Target, 5-formyltetrahydrofolate cyclo-ligase: MEKSEKNDIRALIKEQRRSLESAAESLWNDSICEQLLNMDDILKAFCVYCYVSFRREAGTWRFMETLLKQGKCVAVPKVVGKNLEFYSISGKTDLEEGVMGIMEPKPSCLRIHDPGAPVIVPGIAFDQSGNRIGYGGGYYDRLFEKEPNHPRIAIAYGFQILEHIPTEPHDKRVDWIITP

Starting minibinder: SERERLRRIVEAVTKALQEAWAIVRKELRRRREEREARGGSGAEEELEAILEAELRILIELFAIVRRIKKNYL

Structure prediction before any mutation:
């Protein structure tokens, strides 16, 4: 079944993530950050929705810190029920440890509702058509179903790009994939 | 040209809104940190609510600017 194939891809990519060297990861994150900061959708945006990178995900902190220094609104996700809500942060001190060690915005953070904001999209694997395998919860798929007008900007390391991603009817594609 | 003048106005307005956002967010954060350290009053909570409303207004103004750029630039 396609779910079993997706799980096989998740396992493969997780294994490749474990073998990452810190120096390569740092260079890749810097390249991704520079490319993001030069995208028209990011340059023109006031508010950017951006995930807080966890473990060996493509890193987002340098990008978010740069946006904050530029005076932009940076909103990070929190899982509320089956959905994502986005909250403005000013820095790392606005985060607290949540479920499974994932950092979440503190309750005092301002909830942001900007359905046109560009969204930095995490994932396990992607293909050239913009298909994405996430972590299995469907959170971004539901976000884009409800709010279809966000520019959808994925970031990924090169090994996360595959020739073929199995898809299901509810899967949502991304508009851009940025790699080192 | 008229388009170039509009572009400059939009850039100036965007910069002013970003500066306002930074000022209001910094002040709200400062007040919340002080209230957490020593406890607050109803007046302090009311001032924080006003600052939150200002941040929401700034988001709406940015959405208007984005629409102007899309429609005219």

All structures and outcomes described here were computed, and none was measured in an experiment.

The first candidate, Trp21Ile in the binder's first helix, was expected to weaken the complex with the target. Neither it nor the starting design could be placed reliably on the target, so no contact explained the loss. The starting design remained the baseline.

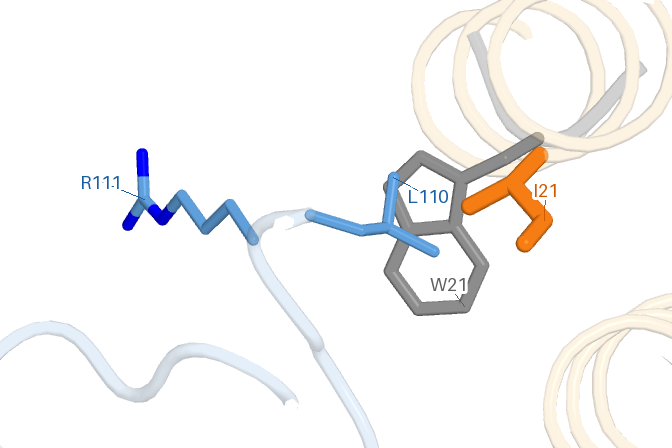
Trp21Ile near target Leu110 and Arg111, with the old binder overlaid on the new pose, the old side chain gray, the new one orange and target residues blue. Here and below, any dashes link polar atoms that lie close in one sampled model; only those that persist from model to model count as bonds in the text.

The binder carrying Phe62Pro, in the second helix, underperformed the baseline in predicted binding and was dropped. Its pose was also uncertain, although proline lacks a backbone amide hydrogen and may have disrupted the helix.

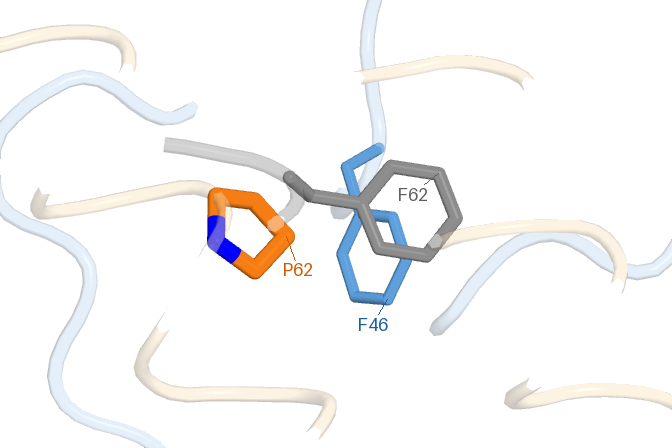
Phe62Pro beside target Phe46.

With Lys69Tyr, near the end of the second helix, the modelled association seemed to hold. Exchanging a positive charge for an aromatic ring left the binding mode unresolved, and Lys69 was retained.

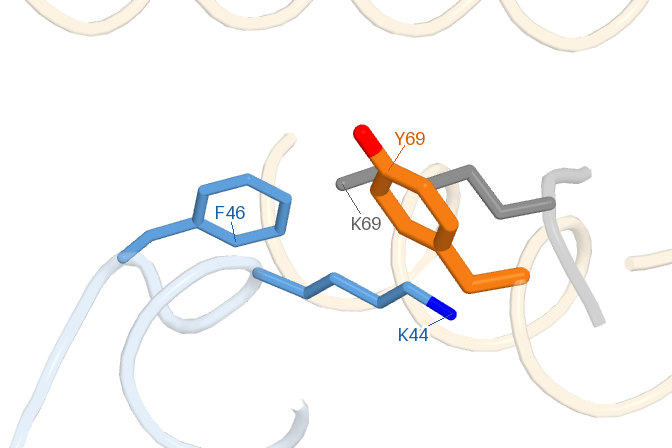
Lys69Tyr with target Lys44 and Phe46.

Swapping in Trp21Thr/Lys69Gln gave a weaker predicted binder. The pair removed a large ring and a charge together, and without a dependable pose neither change could be singled out. The baseline stood.

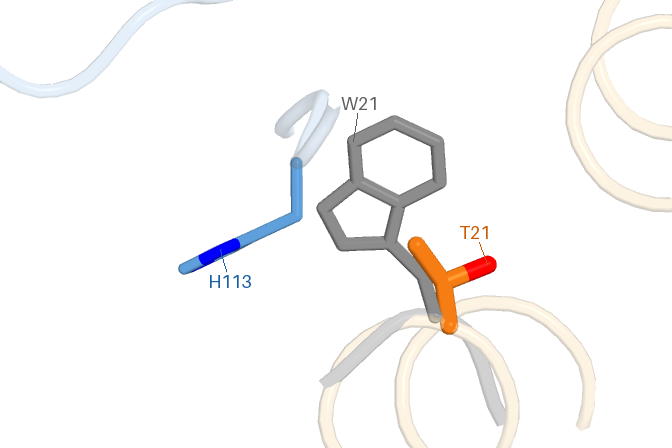
Trp21Thr near target His113, with the old binder overlaid on the new pose.

The computed grip of the Arg29His candidate neither tightened nor loosened. A shorter, mostly neutral side chain at this first-helix position did not settle where the binder sat, and it was not adopted.

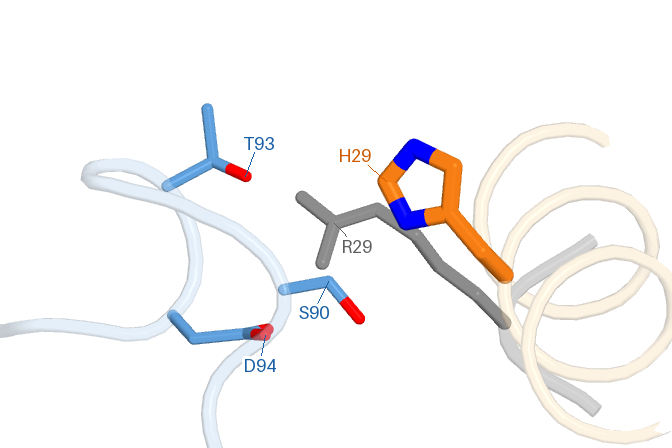
Arg29His with target Ser90, Thr93 and Asp94.

Arg25Met/Arg32His was predicted to weaken the complex and was set aside. Losing these arginines reduced the first helix's positive charge and hydrogen-bonding capacity, but there were no trustworthy contacts to connect that with the result.

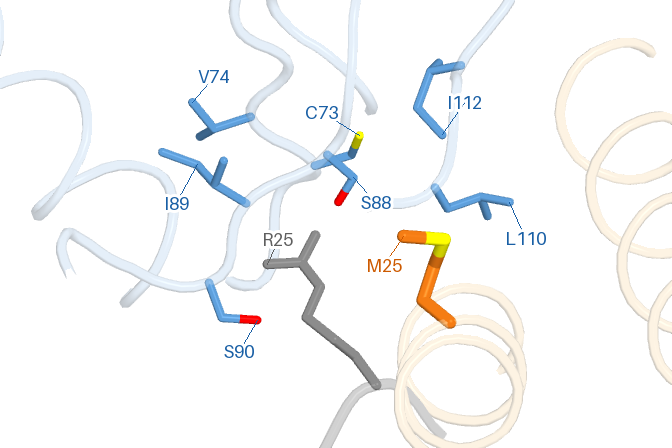
Arg25Met among target Cys73, Ser88, Ile89, Ser90 and Leu110.

The candidate carrying Trp21Glu fell short of the baseline in modelled binding, again without a clear pose. Isoleucine and glutamate had now each fared worse than tryptophan, suggesting that binder position 21 preferred a large aromatic side chain.

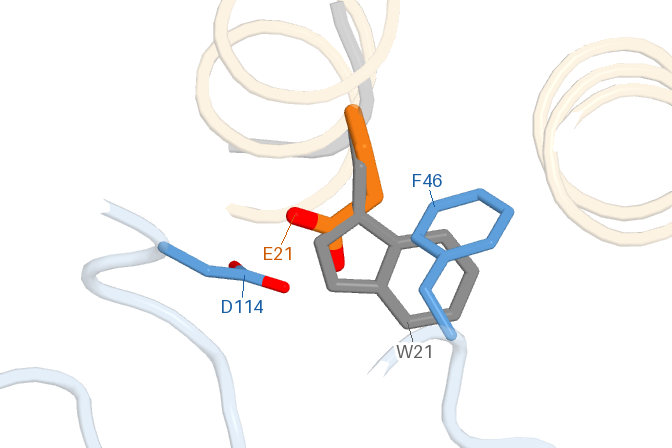
Trp21Glu near target Phe46 and Asp114, with the old binder overlaid on the new pose.

With Phe62Gly/Arg66Val, both in the second helix, the predicted association improved greatly. The binder now took up a defined pose, in which its Val66 rested against target Ala45 and Phe46 while its Gly62 only grazed that phenylalanine. Removing bulky side chains may have made room for this target loop, with valine offering it a compact nonpolar partner. Neither substitution was tested alone, so the credit went to the pair, which became the baseline.

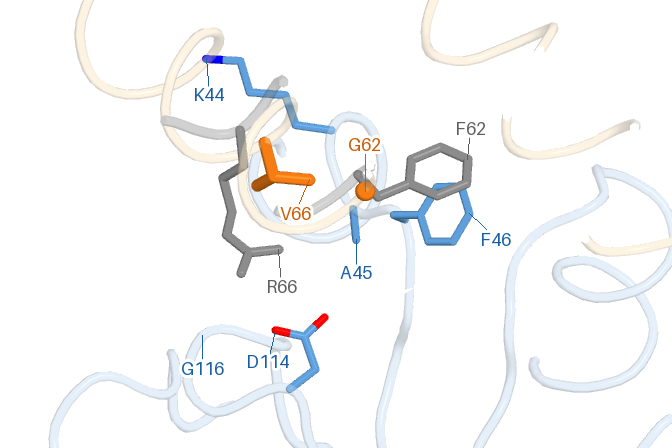
Phe62Gly/Arg66Val with target Lys44, Ala45, Phe46 and Asp114.

Swapping in Ile59Arg left a far weaker predicted binder. Ile59, on the binder's second helix, had nestled against target Phe46, Cys73, Ile112 and Asp114, whereas the arginine candidate could no longer be placed reliably. This largely hydrophobic patch probably could not accommodate a long, charged side chain, even with an aspartate nearby. Isoleucine stayed.

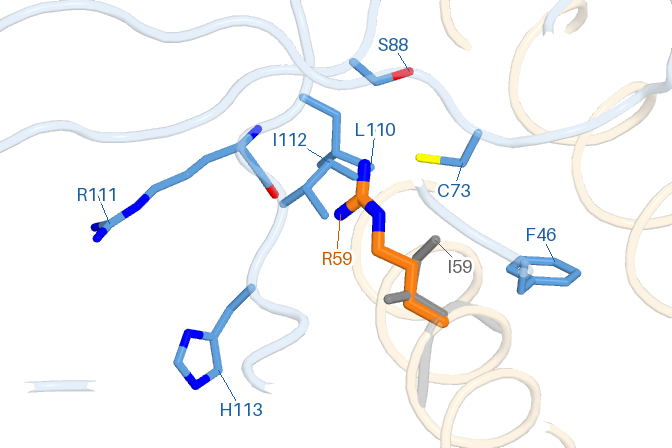
Ile59Arg overlaid on the earlier pose, among target Phe46, Cys73, Leu110 and Ile112.

The modelled grip of the Thr14Leu candidate loosened sharply. Thr14, on the binder's first helix, had made no consistent target contact. Leucine reached target Phe46, as did binder Trp21, but binder Ile59 lost target Asp114 and binder Lys69 lost its hydrogen bond to the backbone of target Lys44. The added bulk may have nudged the second helix out of place, and the substitution was rejected.

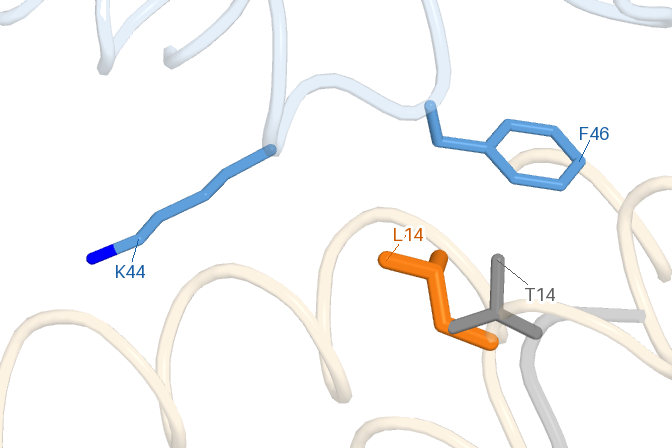
Thr14Leu with target Lys44 and Phe46.

Arg25Glu/Arg29Thr was expected to weaken the complex severely. Both binder arginines had formed salt bridges with target Asp94, and Arg25 had also hydrogen-bonded to target Ser88 and Ser90 while lying against Ile89. The candidate had no dependable pose. Lost charge pairing, perhaps with repulsion between the new glutamate and the aspartate, was a plausible cause, though the two effects could not be separated. Both arginines stayed.

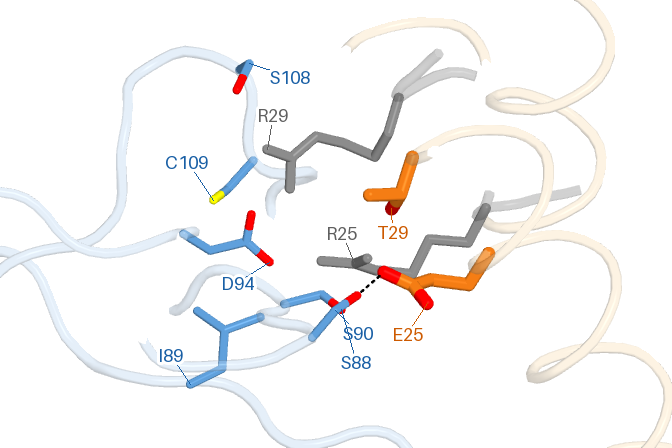
Arg25Glu/Arg29Thr with target Ser88, Ser90, Asp94 and Ser108.

The binder carrying Glu36Asp matched the baseline in predicted binding. Glu36, late in its first helix, had only brushed target Ser108, and the shorter aspartate made no lasting contact. There was apparently little to lose, and the baseline was unchanged.

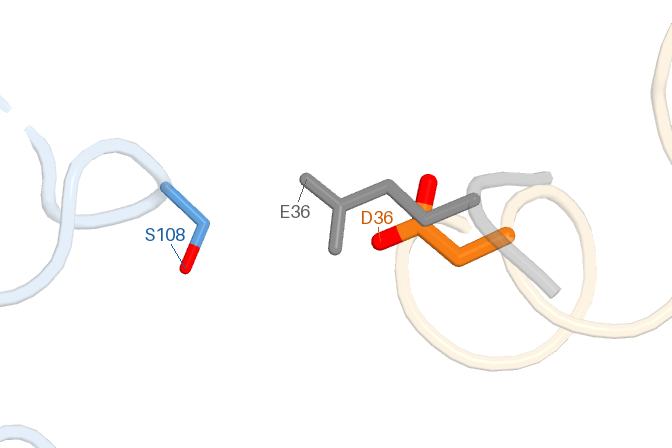
Glu36Asp beside target Ser108.

With Leu17Gln, the computed association deteriorated. Glutamine on the first helix still lay against target Phe46, as leucine had. However, binder Trp21 gained contact with that ring and lost target Leu110, while binder Val66 lost touch with the ring. A polar amide was probably a poorer partner for the aromatic surface, so leucine was kept.

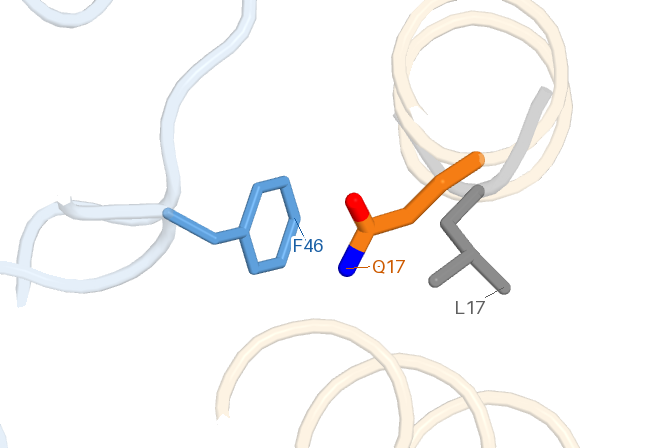
Leu17Gln beside target Phe46.

Swapping in Trp21Tyr produced a stronger predicted binder. Tryptophan had contacted target Cys73, Ser88, Leu110 and Ile112; tyrosine kept Cys73 and formed a hydrogen bond to Ser88. Binder Arg25 and Leu28 now met target Leu110, which binder Glu52 gave up, and binder Arg29 gained a hydrogen bond to the backbone of target Ser108. A smaller aromatic ring with a hydroxyl seemed to seat the first helix better. This candidate became the baseline.

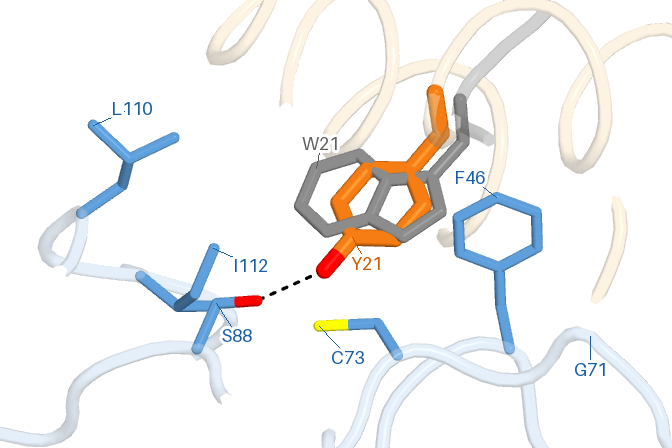
Trp21Tyr among target Cys73, Ser88, Leu110 and Ile112.

The predicted grip of the Arg32Leu candidate loosened greatly. Binder Arg32 had lain along target Ser108 and Leu110 and hydrogen-bonded to the backbone of Cys109, whereas leucine scarcely reached Ser108. Binder Arg25 also lost target Leu110, and binder Arg29 lost its contact with target Cys109 and its bond to the Ser108 backbone. The arginine, which was retained, probably held the first helix to this loop through a bond that leucine's side chain cannot make.

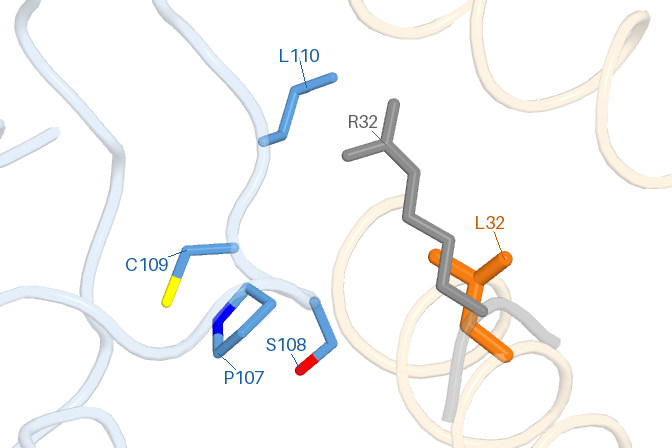
Arg32Leu with target Pro107, Ser108, Cys109 and Leu110.

Glu36Leu was expected to strengthen the complex. Where glutamate had only skimmed target Pro107 and Ser108, leucine settled against both. Since aspartate had made no evident difference here, the gain likely came from presenting a nonpolar surface to the proline ring. The substitution was carried into the baseline.

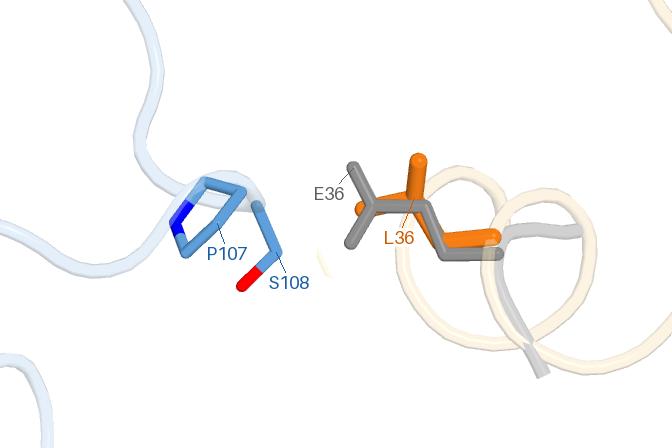
Glu36Leu with target Pro107 and Ser108.

The binder carrying Arg25Val fell far below the baseline in modelled binding and was discarded. Its Arg25 had paired with target Asp94, hydrogen-bonded to the side chain and backbone of target Ser88, and stretched across Ile89, Ser90 and Leu110. With valine, the pose became uncertain. A short, uncharged side chain presumably had neither the reach nor the chemistry to replace that network.

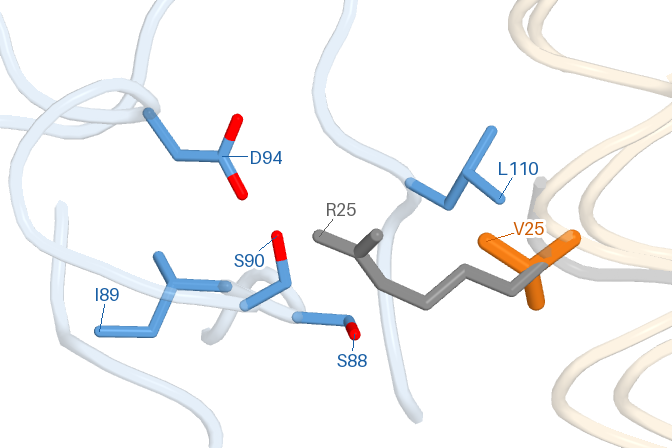
Arg25Val overlaid on the earlier pose, with target Ser88, Ile89, Ser90, Asp94 and Leu110.

With Lys70His, at the end of the second helix, the predicted association deteriorated sharply. Lysine's salt bridge to target Asp41 gave way to histidine contacts with target Leu43 and Lys44. Binder Gln18 gained a hydrogen bond to the backbone of target Gln70, and binder Tyr21 and Val66 reached target Phe46 and Lys44, respectively. In exchange, binder Leu17 lost target Phe46, binder Ile59 lost target Cys73, and binder Lys69 lost its bond to the target Lys44 backbone. The new contacts apparently did not make up for the lost charge pair and disturbed packing, so lysine stayed.

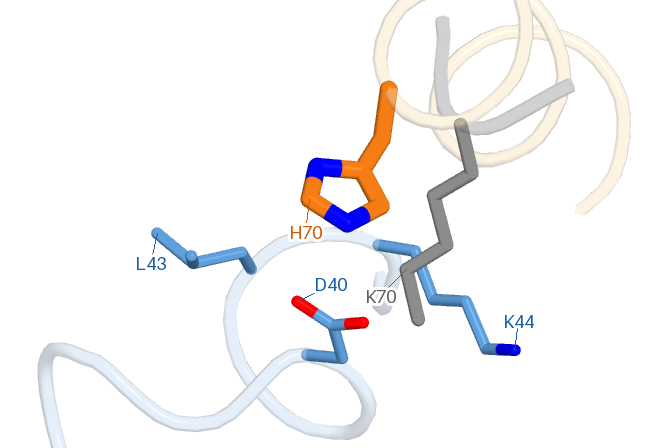
Lys70His near target Asp40, Leu43 and Lys44, with the old binder overlaid on the new pose.

The best candidate overall carried Trp21Tyr/Glu36Leu/Phe62Gly/Arg66Val. It had a confidently modelled interface and ranked far above the starting design in predicted binding.

Final sequence: SERERLRRIVEAVTKALQEAYAIVRKELRRRREERLARGGSGAEEELEAILEAELRILIELGAIVVRIKKNYL

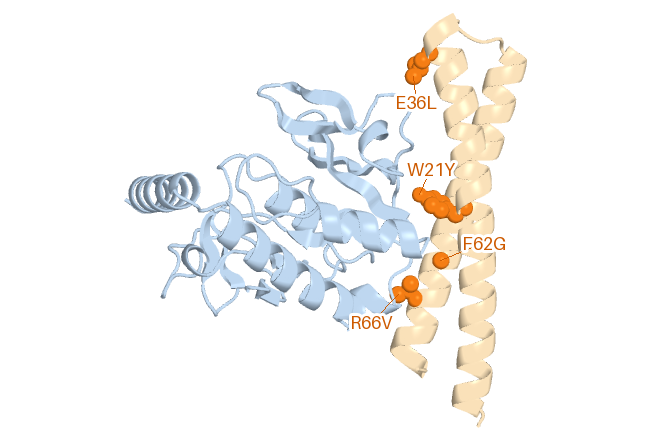
The whole final complex, with the target pale blue, the binder pale orange and side chains that differ from the start as orange spheres.

For this target, the predictions favored nonpolar packing around its Phe46, flanked by polar anchors. Binder Leu17, Ile59 and Val66 supplied that packing, with Ile59 extending to target Cys73 and Ile112, and Val66 favored in combination with a small Gly62. Binder position 21 did best with an aromatic ring, particularly a tyrosine able to bond to target Ser88, and position 36 with a leucine against target Pro107. The anchors were long, positive binder side chains: Arg25 and Arg29 toward target Asp94, Arg32 along the backbone of target Cys109, and Lys70 opposite target Asp41. The predictions disfavored shortening and neutralizing the anchors at binder positions 25, 32 and 70, placing polarity or charge at 17 or 59, adding bulk at 14, and putting proline at 62.